Client: Which surface does this nanobody cover on its target, a bacterial glutathione S-transferase-like protein?

Target: MSKQRLYHLCARDAWRAAASQGRYEGSALDRSDGFIHCSTLEQVEATANRFFAGRTDLVLLTINPARIDGDLRWEAAASRDGELFPHVYGVLPLEAVLSAETWQPDRDGLFRLSVTDDTPL

Starting nanobody: QVQLQESGGGLVQAGGSLRLSCAASGSISSNTVVGWYRQAPGKQRELVAVIYGNWIDYADSVKGRFTISRDNAKNTVYLQMDSLRPEDTAVYYCNAIMARGKVKNYWGQGTQVTVSS

The predicted pose of the binder on its target:
């Protein structure tokens, strides 16, 4: 079992819909790719800034990987120099979501982590 | 089974305030999605506010006027409604979604809010 939290970035409206239905099926991109794109704590800030810079509707989901019903695979992203990223194949049950937080960019349009609980699960 | 009971509705003048309560017979933990919905005559039921753990969201029409909160010790969720307008007149429903294992969806019976001009 993984003892590290995973992170997922999604739009506010997508998270609101998922919360109202009791499960999260991923973004349009996730569904097109066939898996939910996740990050480690060390990866998530760079991912936010690469793909979501300036977004004011971004929600950061903190995920307990032990509560995922589907497969968790660590797969390379060519656009990221072959770095391995956690991919969740399947639906993310809300019990796997430890927290959801609105994440606002700073005045430069960039996302910066402030304080995050990284205690092993 | 969880039962939800709304209270706190009534008649109020425009500009006034009401606080709705949704008391649950079973535990509503931080893992439970709790929402307030409303339905005016002739309209579809619409989401007003939702809370899940520390995450809170509102419909645009009520932002800045309504506040959702939770008291886990009392097993109760509140909707504080300030600066009420005649268009807020509706039956207000509490909804709880428990997604541990199979998704379970519970609704209260509703409480009437009437805002007079």
């Amino acid at each position: 079992m993984s003892k590290q939290r995973l992170y997922h970035l999604c739009a506010r409206d997508a998270w609101r819909a998922a919360a109202s239905q009791g499960r999260y099926e991923g973004s349009a991109l996730d569904r097109s790719d066939g898996f939910i794109h996740c990050s480690t704590l060390e990866q998530v800030e760079a991912t936010a800034n690469r793909f979501f810079a300036g977004r004011t509707d971004l929600v950061l989901l903190t995920i307990n990987p032990a509560r995922i019903d589907g497969d968790l695979r660590w797969e390379a992203a060519a656009s990221r120099d072959g770095e391995l990223f956690p991919h969740v194949y399947g639906v993310l049950p809300l019990e796997a979501v430890l927290s959801a937080e609105t994440w606002q960019p700073d005045r430069d349009g960039l996302f910066r982590l402030s304080v995050t609980d990284d205690t092993p699960l | 089974q969880v039962q939800l009971q709304e209270s706190g509705g009534g008649l109020v003048q425009a500009g006034g305030s009401l606080r709705l309560s949704c008391a649950a017979s079973g535990s509503i933990s931080s893992n439970t999605v709790v929402g307030w919905y409303r339905q005016a005559p002739g309209k579809q039921r619409e989401l007003v506010a939702v809370i899940y753990g520390n995450w809170i969201d509102y419909a645009d029409s009520v932002k800045g006027r309504f506040t959702i909160s939770r008291d886990n010790a009392k097993n109760t969720v509140y909707l504080q409604m300030d600066s009420l307008r005649p268009e807020d007149t509706a039956v207000y429903y509490c909804n709880a979604i428990m997604a541990r294992g199979k998704v379970k969806n519970y609704w209260g019976q509703g409480t009437q809010v009437t805002v007079s001009s």

Consultant: It covers a helical stretch from target R12 to S20, the loop after it, and a neighbouring patch around L94 and V97. Numbering runs sequentially along each chain, without an antibody scheme. Every structure and effect here is computed, and none rests on binding measurements.

Client: Each mutant is compared with the template, the best design so far. What does I97F+V103L do in the binder's CDR3?

Consultant: It is expected to reduce affinity sharply. Binder I97 rests against target S20, and V103 against target G22. With both enlarged, the binder cannot be placed reliably. Crowding is plausible, but neither substitution can be singled out.

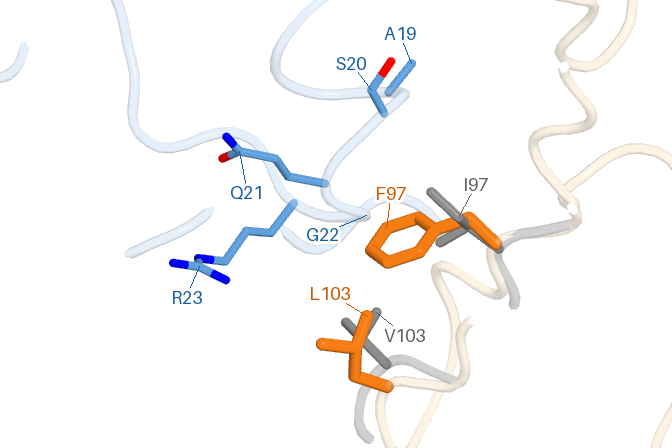
I97F+V103L overlaid on the template's pose near target S20 and G22, with old side chains gray, new ones orange and target residues blue. In every panel, a dashed line is a polar contact in that particular model; the text counts only contacts that most of the models share.

Client: And I56T in CDR2?

Consultant: Expected affinity is about the same, so the template stays. Neither side chain holds a steady target contact. Nearby, binder W55 gains a hydrogen bond to target T102 and binder D57 settles against target R16, while binder Y58 loses its backbone hydrogen bond to target R12.

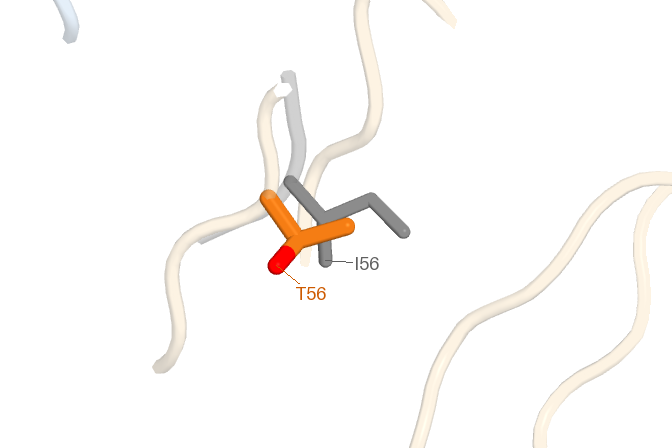
I56T, with no target residue near enough to draw.

Client: What about Y52M+I97L, spanning CDR2 and CDR3?

Consultant: A large reduction in affinity is expected. Binder Y52 lies against target W15 and hydrogen-bonds to the backbone of L94 and V97. The mutant has no dependable binding mode. Flexible methionine may replace a flat ring poorly, though reshaping the side chain beside target S20 could also matter.

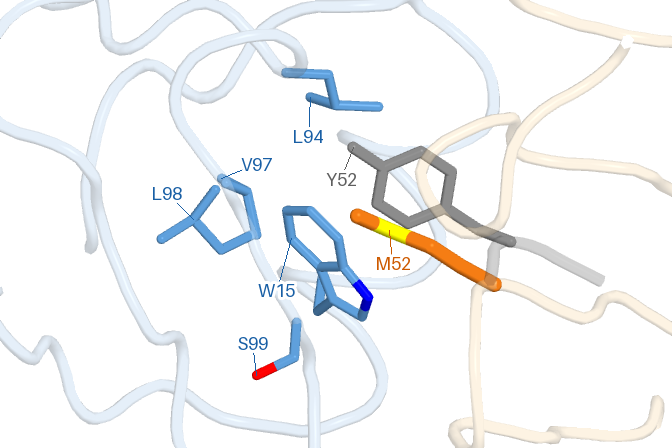
Y52M beside target W15, L94 and V97.

Client: How does G101L fare in CDR3?

Consultant: It is expected to reduce affinity. Glycine and leucine alike only graze target E95. Binder Y58 again loses its bond to target R12, but that also happens with I56T, so the contacts leave this result unexplained.

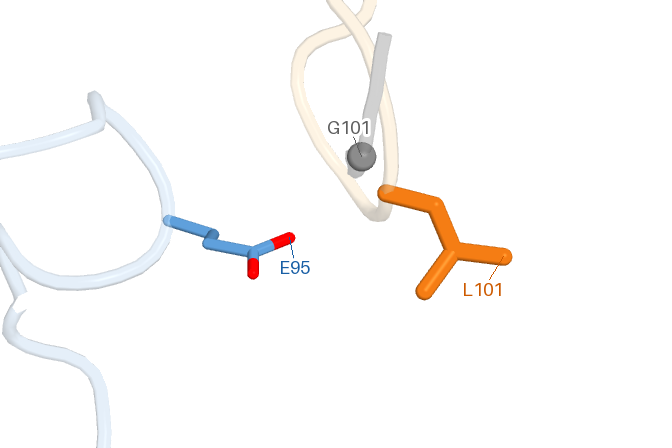
G101L near target E95.

Client: And next door, R100N?

Consultant: No real change in affinity is expected. Both side chains merely brush target E95, so the positive charge seems to add little in this template. The binder's Y58 backbone bond disappears here too.

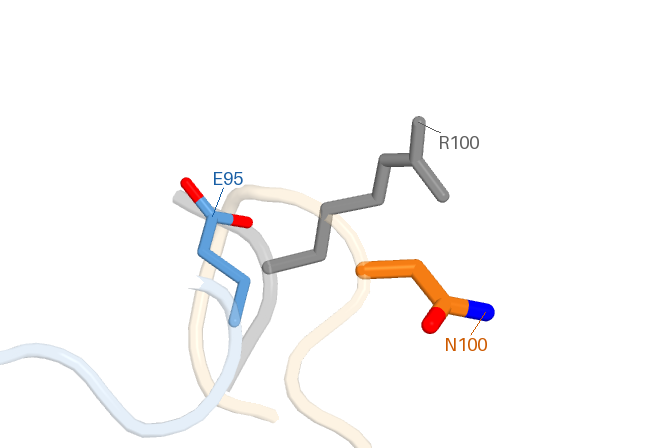
R100N near target E95.

Client: What happens with V33Y+W55N, in CDR1 and CDR2?

Consultant: Expected affinity falls steeply. In the template, binder V33 touches target A19, and W55 spreads across target W15, R16 and A100. The mutant yields no trustworthy complex. Asparagine offers far less surface than tryptophan, but this pair alone cannot assign the cause.

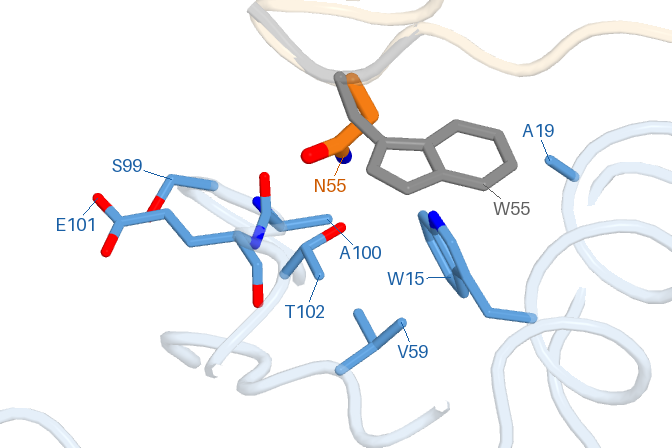
W55N overlaid on the template's pose near target W15, A100 and T102.

Client: And V33Y alone?

Consultant: It is expected to enhance affinity, and becomes the template. Tyrosine keeps target A19 and reaches S20, probably because a broad ring covers these small helix residues better. Binder V50 and D57 also close against target R16, and binder Y52 against target L94. This points to W55N as the trouble in the previous pair.

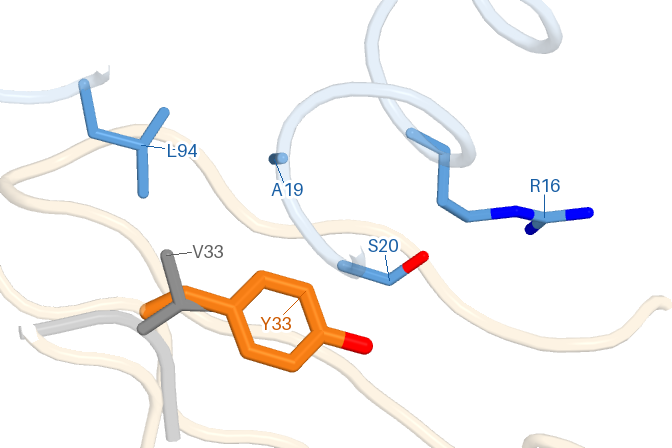
V33Y beside target R16, A19, S20 and L94.

Client: From there, what does Y33A+W55R do?

Consultant: It is expected to reduce affinity greatly. It removes the ring over target A19 and S20, along with the tryptophan that covers target W15, R16 and A100 and now hydrogen-bonds to T102. No reliable placement remains, perhaps because so much aromatic surface goes at once.

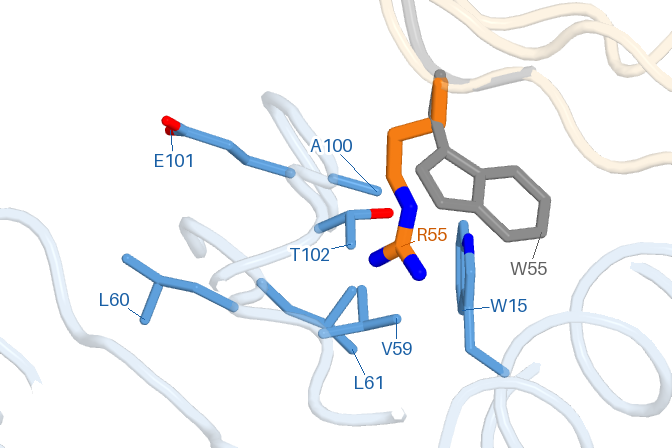
W55R overlaid on the template's pose near target W15, A100 and T102.

Client: What about A99K+V103D in CDR3?

Consultant: Much weaker affinity is expected. Binder A99 now sits against target L94, and V103 against target G22. The mutant's position is uncertain. Burying charges against these uncharged residues could be costly, though their separate effects are unknown.

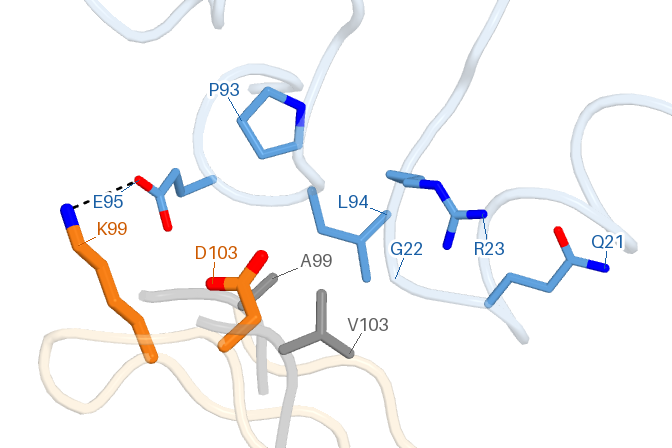
A99K+V103D near target G22, P93, L94 and E95.

Client: And A99S+G101R in the same loop?

Consultant: This pair is expected to enhance affinity, and both substitutions enter the template. Where alanine touches only target L94, serine nestles against G22, P93 and L94 and hydrogen-bonds to the backbone of G22 and L94. Its own backbone bonds to that of target E95.

Binder R101 loses glycine's backbone bond to target E95 and makes no steady contact, while binder Y58 gains a backbone bond to target R16. A small hydroxyl suits exposed backbone, making serine the likelier contributor, but no mutant separates the two.

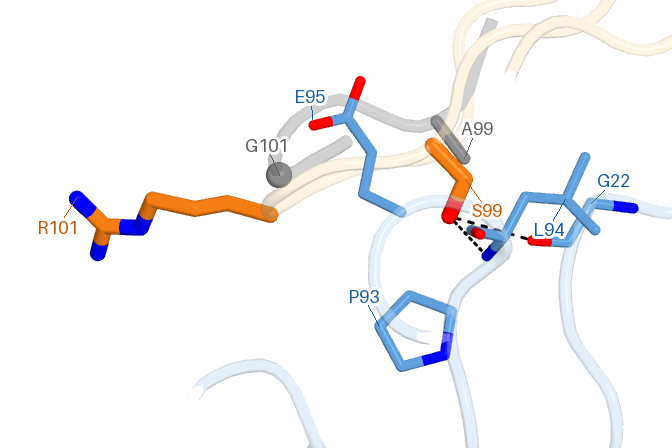
A99S+G101R beside target G22, P93, L94 and E95.

Client: How does V50A+S99D fare, in CDR2 and CDR3?

Consultant: A large loss of affinity is expected. Alanine gives up valine's contact with target R16. Aspartate loses serine's hydrogen bonds and only skims target G22, P93, L94 and E95, possibly repelled by backbone carbonyls and the glutamate. Binder W55 also loses contact with target E101 and T102, and binder D57 fits less closely against target R12. Either substitution could contribute.

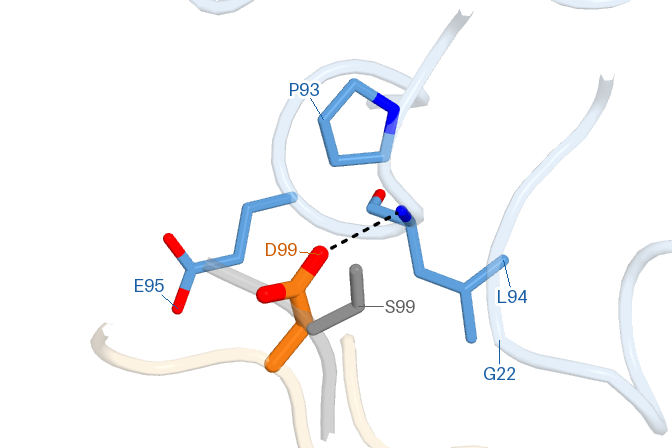
S99D near target G22, P93, L94 and E95.

Client: What of Y33G+V103T?

Consultant: Affinity is expected to drop heavily. Glycine removes the ring covering target A19 and S20, and threonine makes the side chain at target G22 more polar. With no credible arrangement for the mutant, their shares remain unclear.

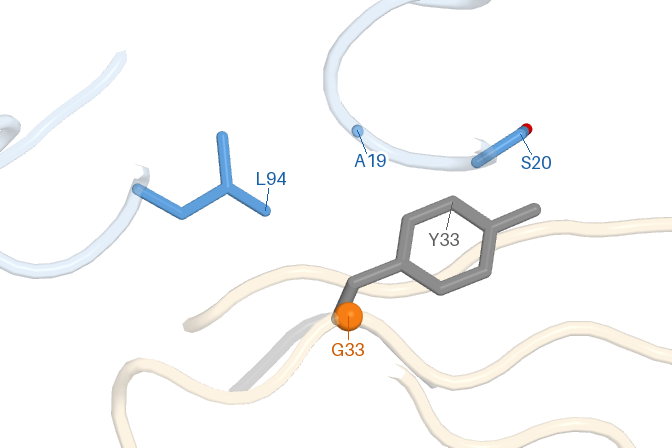
Y33G near target A19, S20 and L94.

Client: And Y33R+S99K?

Consultant: This mutant is expected to reduce affinity severely. Long, charged side chains replace the ring at target A19 and S20 and the serine tucked against target G22 and L94. The binder finds no convincing position, so poor fit at either site is only an inference.

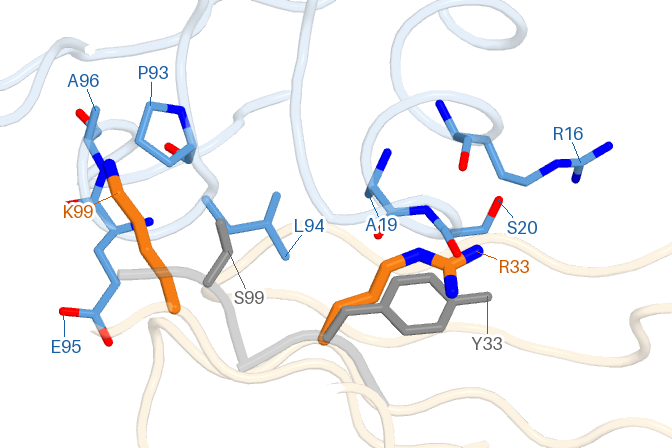
Y33R+S99K overlaid on the template's pose near target A19, S20, L94 and E95.

Client: What does Y52F do in CDR2?

Consultant: Enhanced affinity is expected, and it is carried into the template. Phenylalanine keeps the contacts with target W15, L94 and V97 while losing tyrosine's hydrogen bonds to the target backbone. The ring apparently matters most in this hydrophobic patch, and the hydroxyl may not repay the cost of shedding its water.

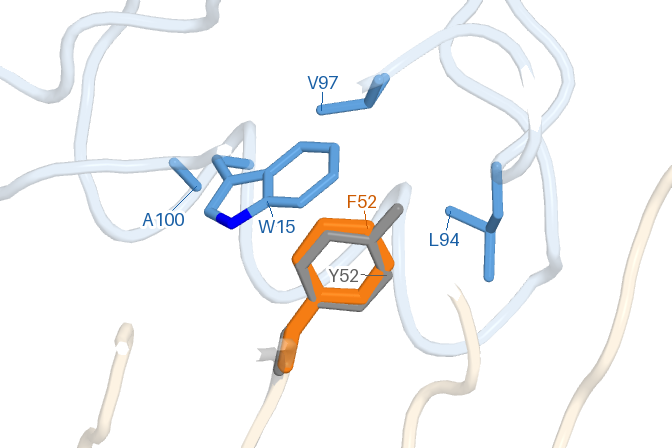
Y52F beside target W15, L94, V97 and A100.

Client: And Y33R by itself?

Consultant: It is expected to reduce affinity substantially. Arginine still covers target A19 and S20 and even hydrogen-bonds to S20, although binder W55 loses its bond to target T102. Reach is apparently not enough, and a flexible, charged chain may suit this spot less than a rigid ring.

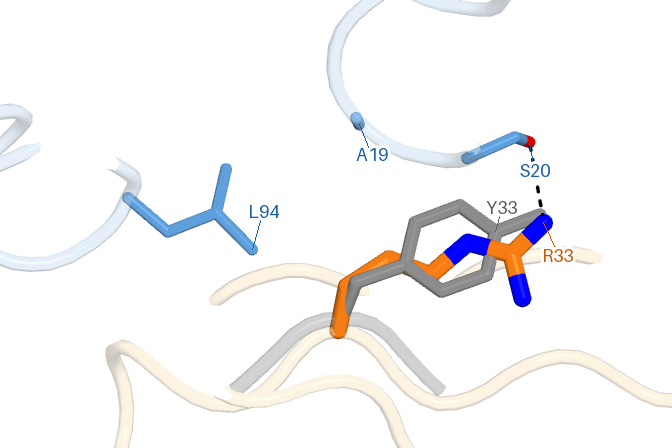
Y33R beside target A19, S20 and L94.

Client: What about Y58K in CDR2?

Consultant: Expected affinity is essentially unchanged, and tyrosine stays. Lysine makes no steady contact, and the backbone bond to target R12 disappears. As with I56T and R100N, that bond seems dispensable.

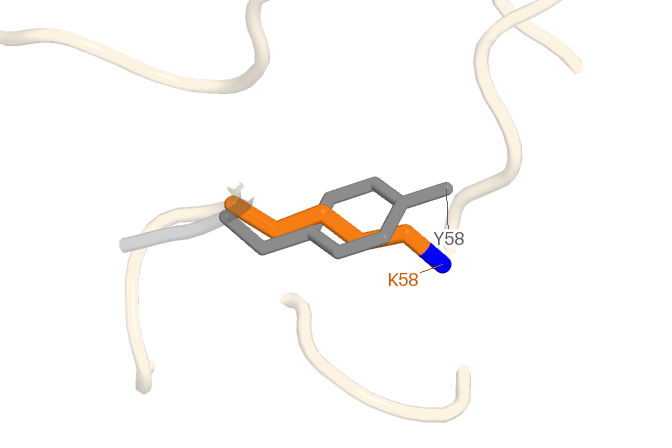
Y58K, with no target residue close enough to show.

Client: How does T32N+Y33A do in CDR1?

Consultant: The pair is expected to reduce affinity. Binder position 32 has no steady contact before or after. Alanine retains target A19 but loses S20, while binder F52 picks up target A100. The missing ring is the likelier cause, though an effect of T32N cannot be excluded.

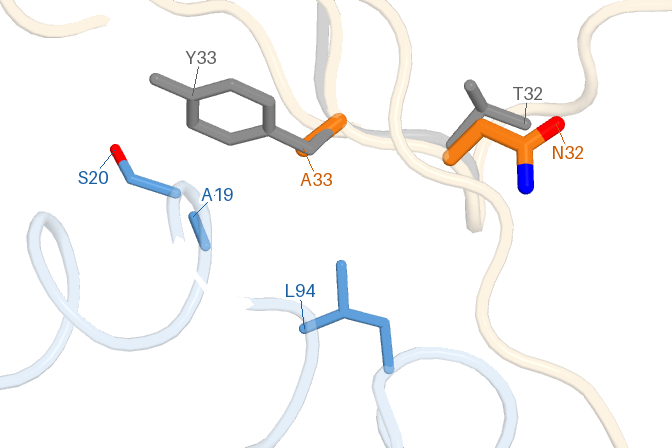
T32N+Y33A near target A19, S20 and L94.

Client: And I56T+K102R, in CDR2 and CDR3?

Consultant: Affinity is expected to stay about level, so neither is kept. Neither binder position steadily engages the target, before or after, which probably explains the tolerance.

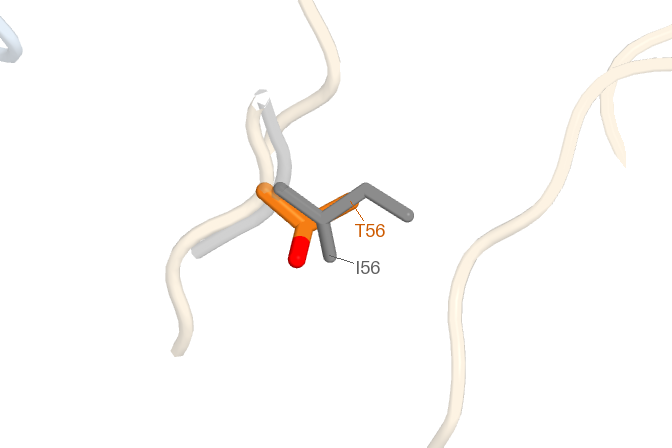
I56T, with no target residue within drawing range.

Client: What does Y33G do alone?

Consultant: A major reduction in affinity is expected. Glycine loses target S20 and scarcely reaches A19 or L94, presumably leaving a gap. New contacts from binder W55 to target V59 and binder I97 to target Q21 do not compensate. Losing the ring could therefore account for the Y33G+V103T result.

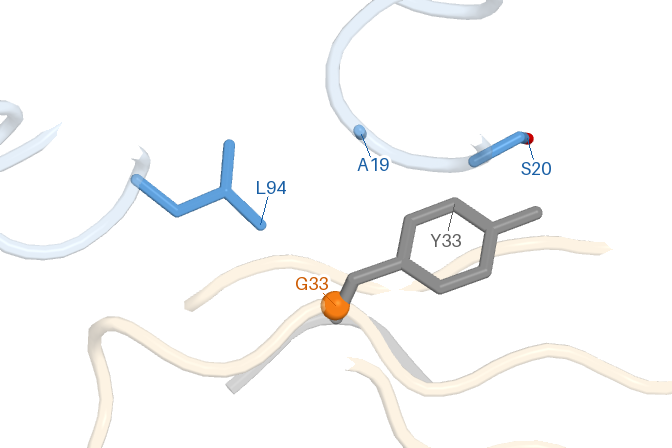
Y33G near target A19, S20 and L94.

Client: Which design comes out best overall?

Consultant: The one carrying V33Y+Y52F+A99S+G101R. Its interface is modelled with confidence, and it is expected to enhance affinity greatly over the start.

Final nanobody: QVQLQESGGGLVQAGGSLRLSCAASGSISSNTYVGWYRQAPGKQRELVAVIFGNWIDYADSVKGRFTISRDNAKNTVYLQMDSLRPEDTAVYYCNAIMSRRKVKNYWGQGTQVTVSS

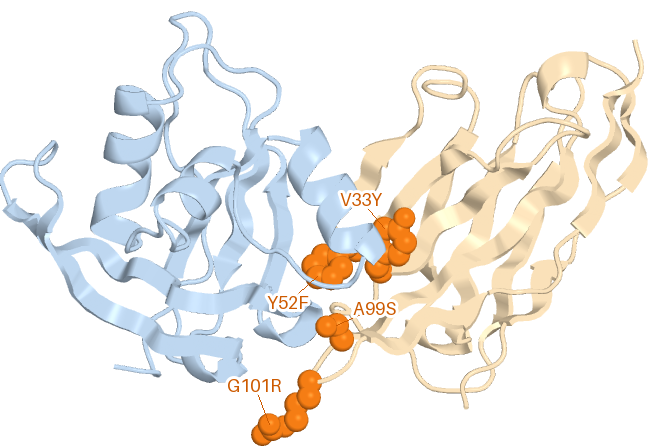
The final complex, with the target pale blue, the binder pale orange and the side chains that differ from the start as orange spheres.

Client: So what does this target want from a binder?

Consultant: The predictions favor aromatic rings at three binder positions: tyrosine at 33 over target A19 and S20, phenylalanine at 52 against target W15, L94 and V97, and tryptophan at 55 across target W15, R16 and A100. At binder 99 they favor a small serine bonding to the target backbone, although its gain comes together with G101R.

Around this core, binder D57 forms salt bridges with target R12 and R16 but is never varied. Binder V50, I97 and V103 supply nonpolar contacts at target R16, S20 and G22. They seem worth keeping, though they change only in pairs. Binder 56, 58 and 102 tolerate the substitutions tried, as does 100 in the starting design, although R100 forms a salt bridge with target E95 in the final model.

The predictions disfavor shrinking or charging binder 33, replacing W55, and leucine at 101. Every mutant with a charge at 99 also fares poorly, always alongside another substitution. On this surface, well-fitted rings appear to count for more than an extra hydrogen bond.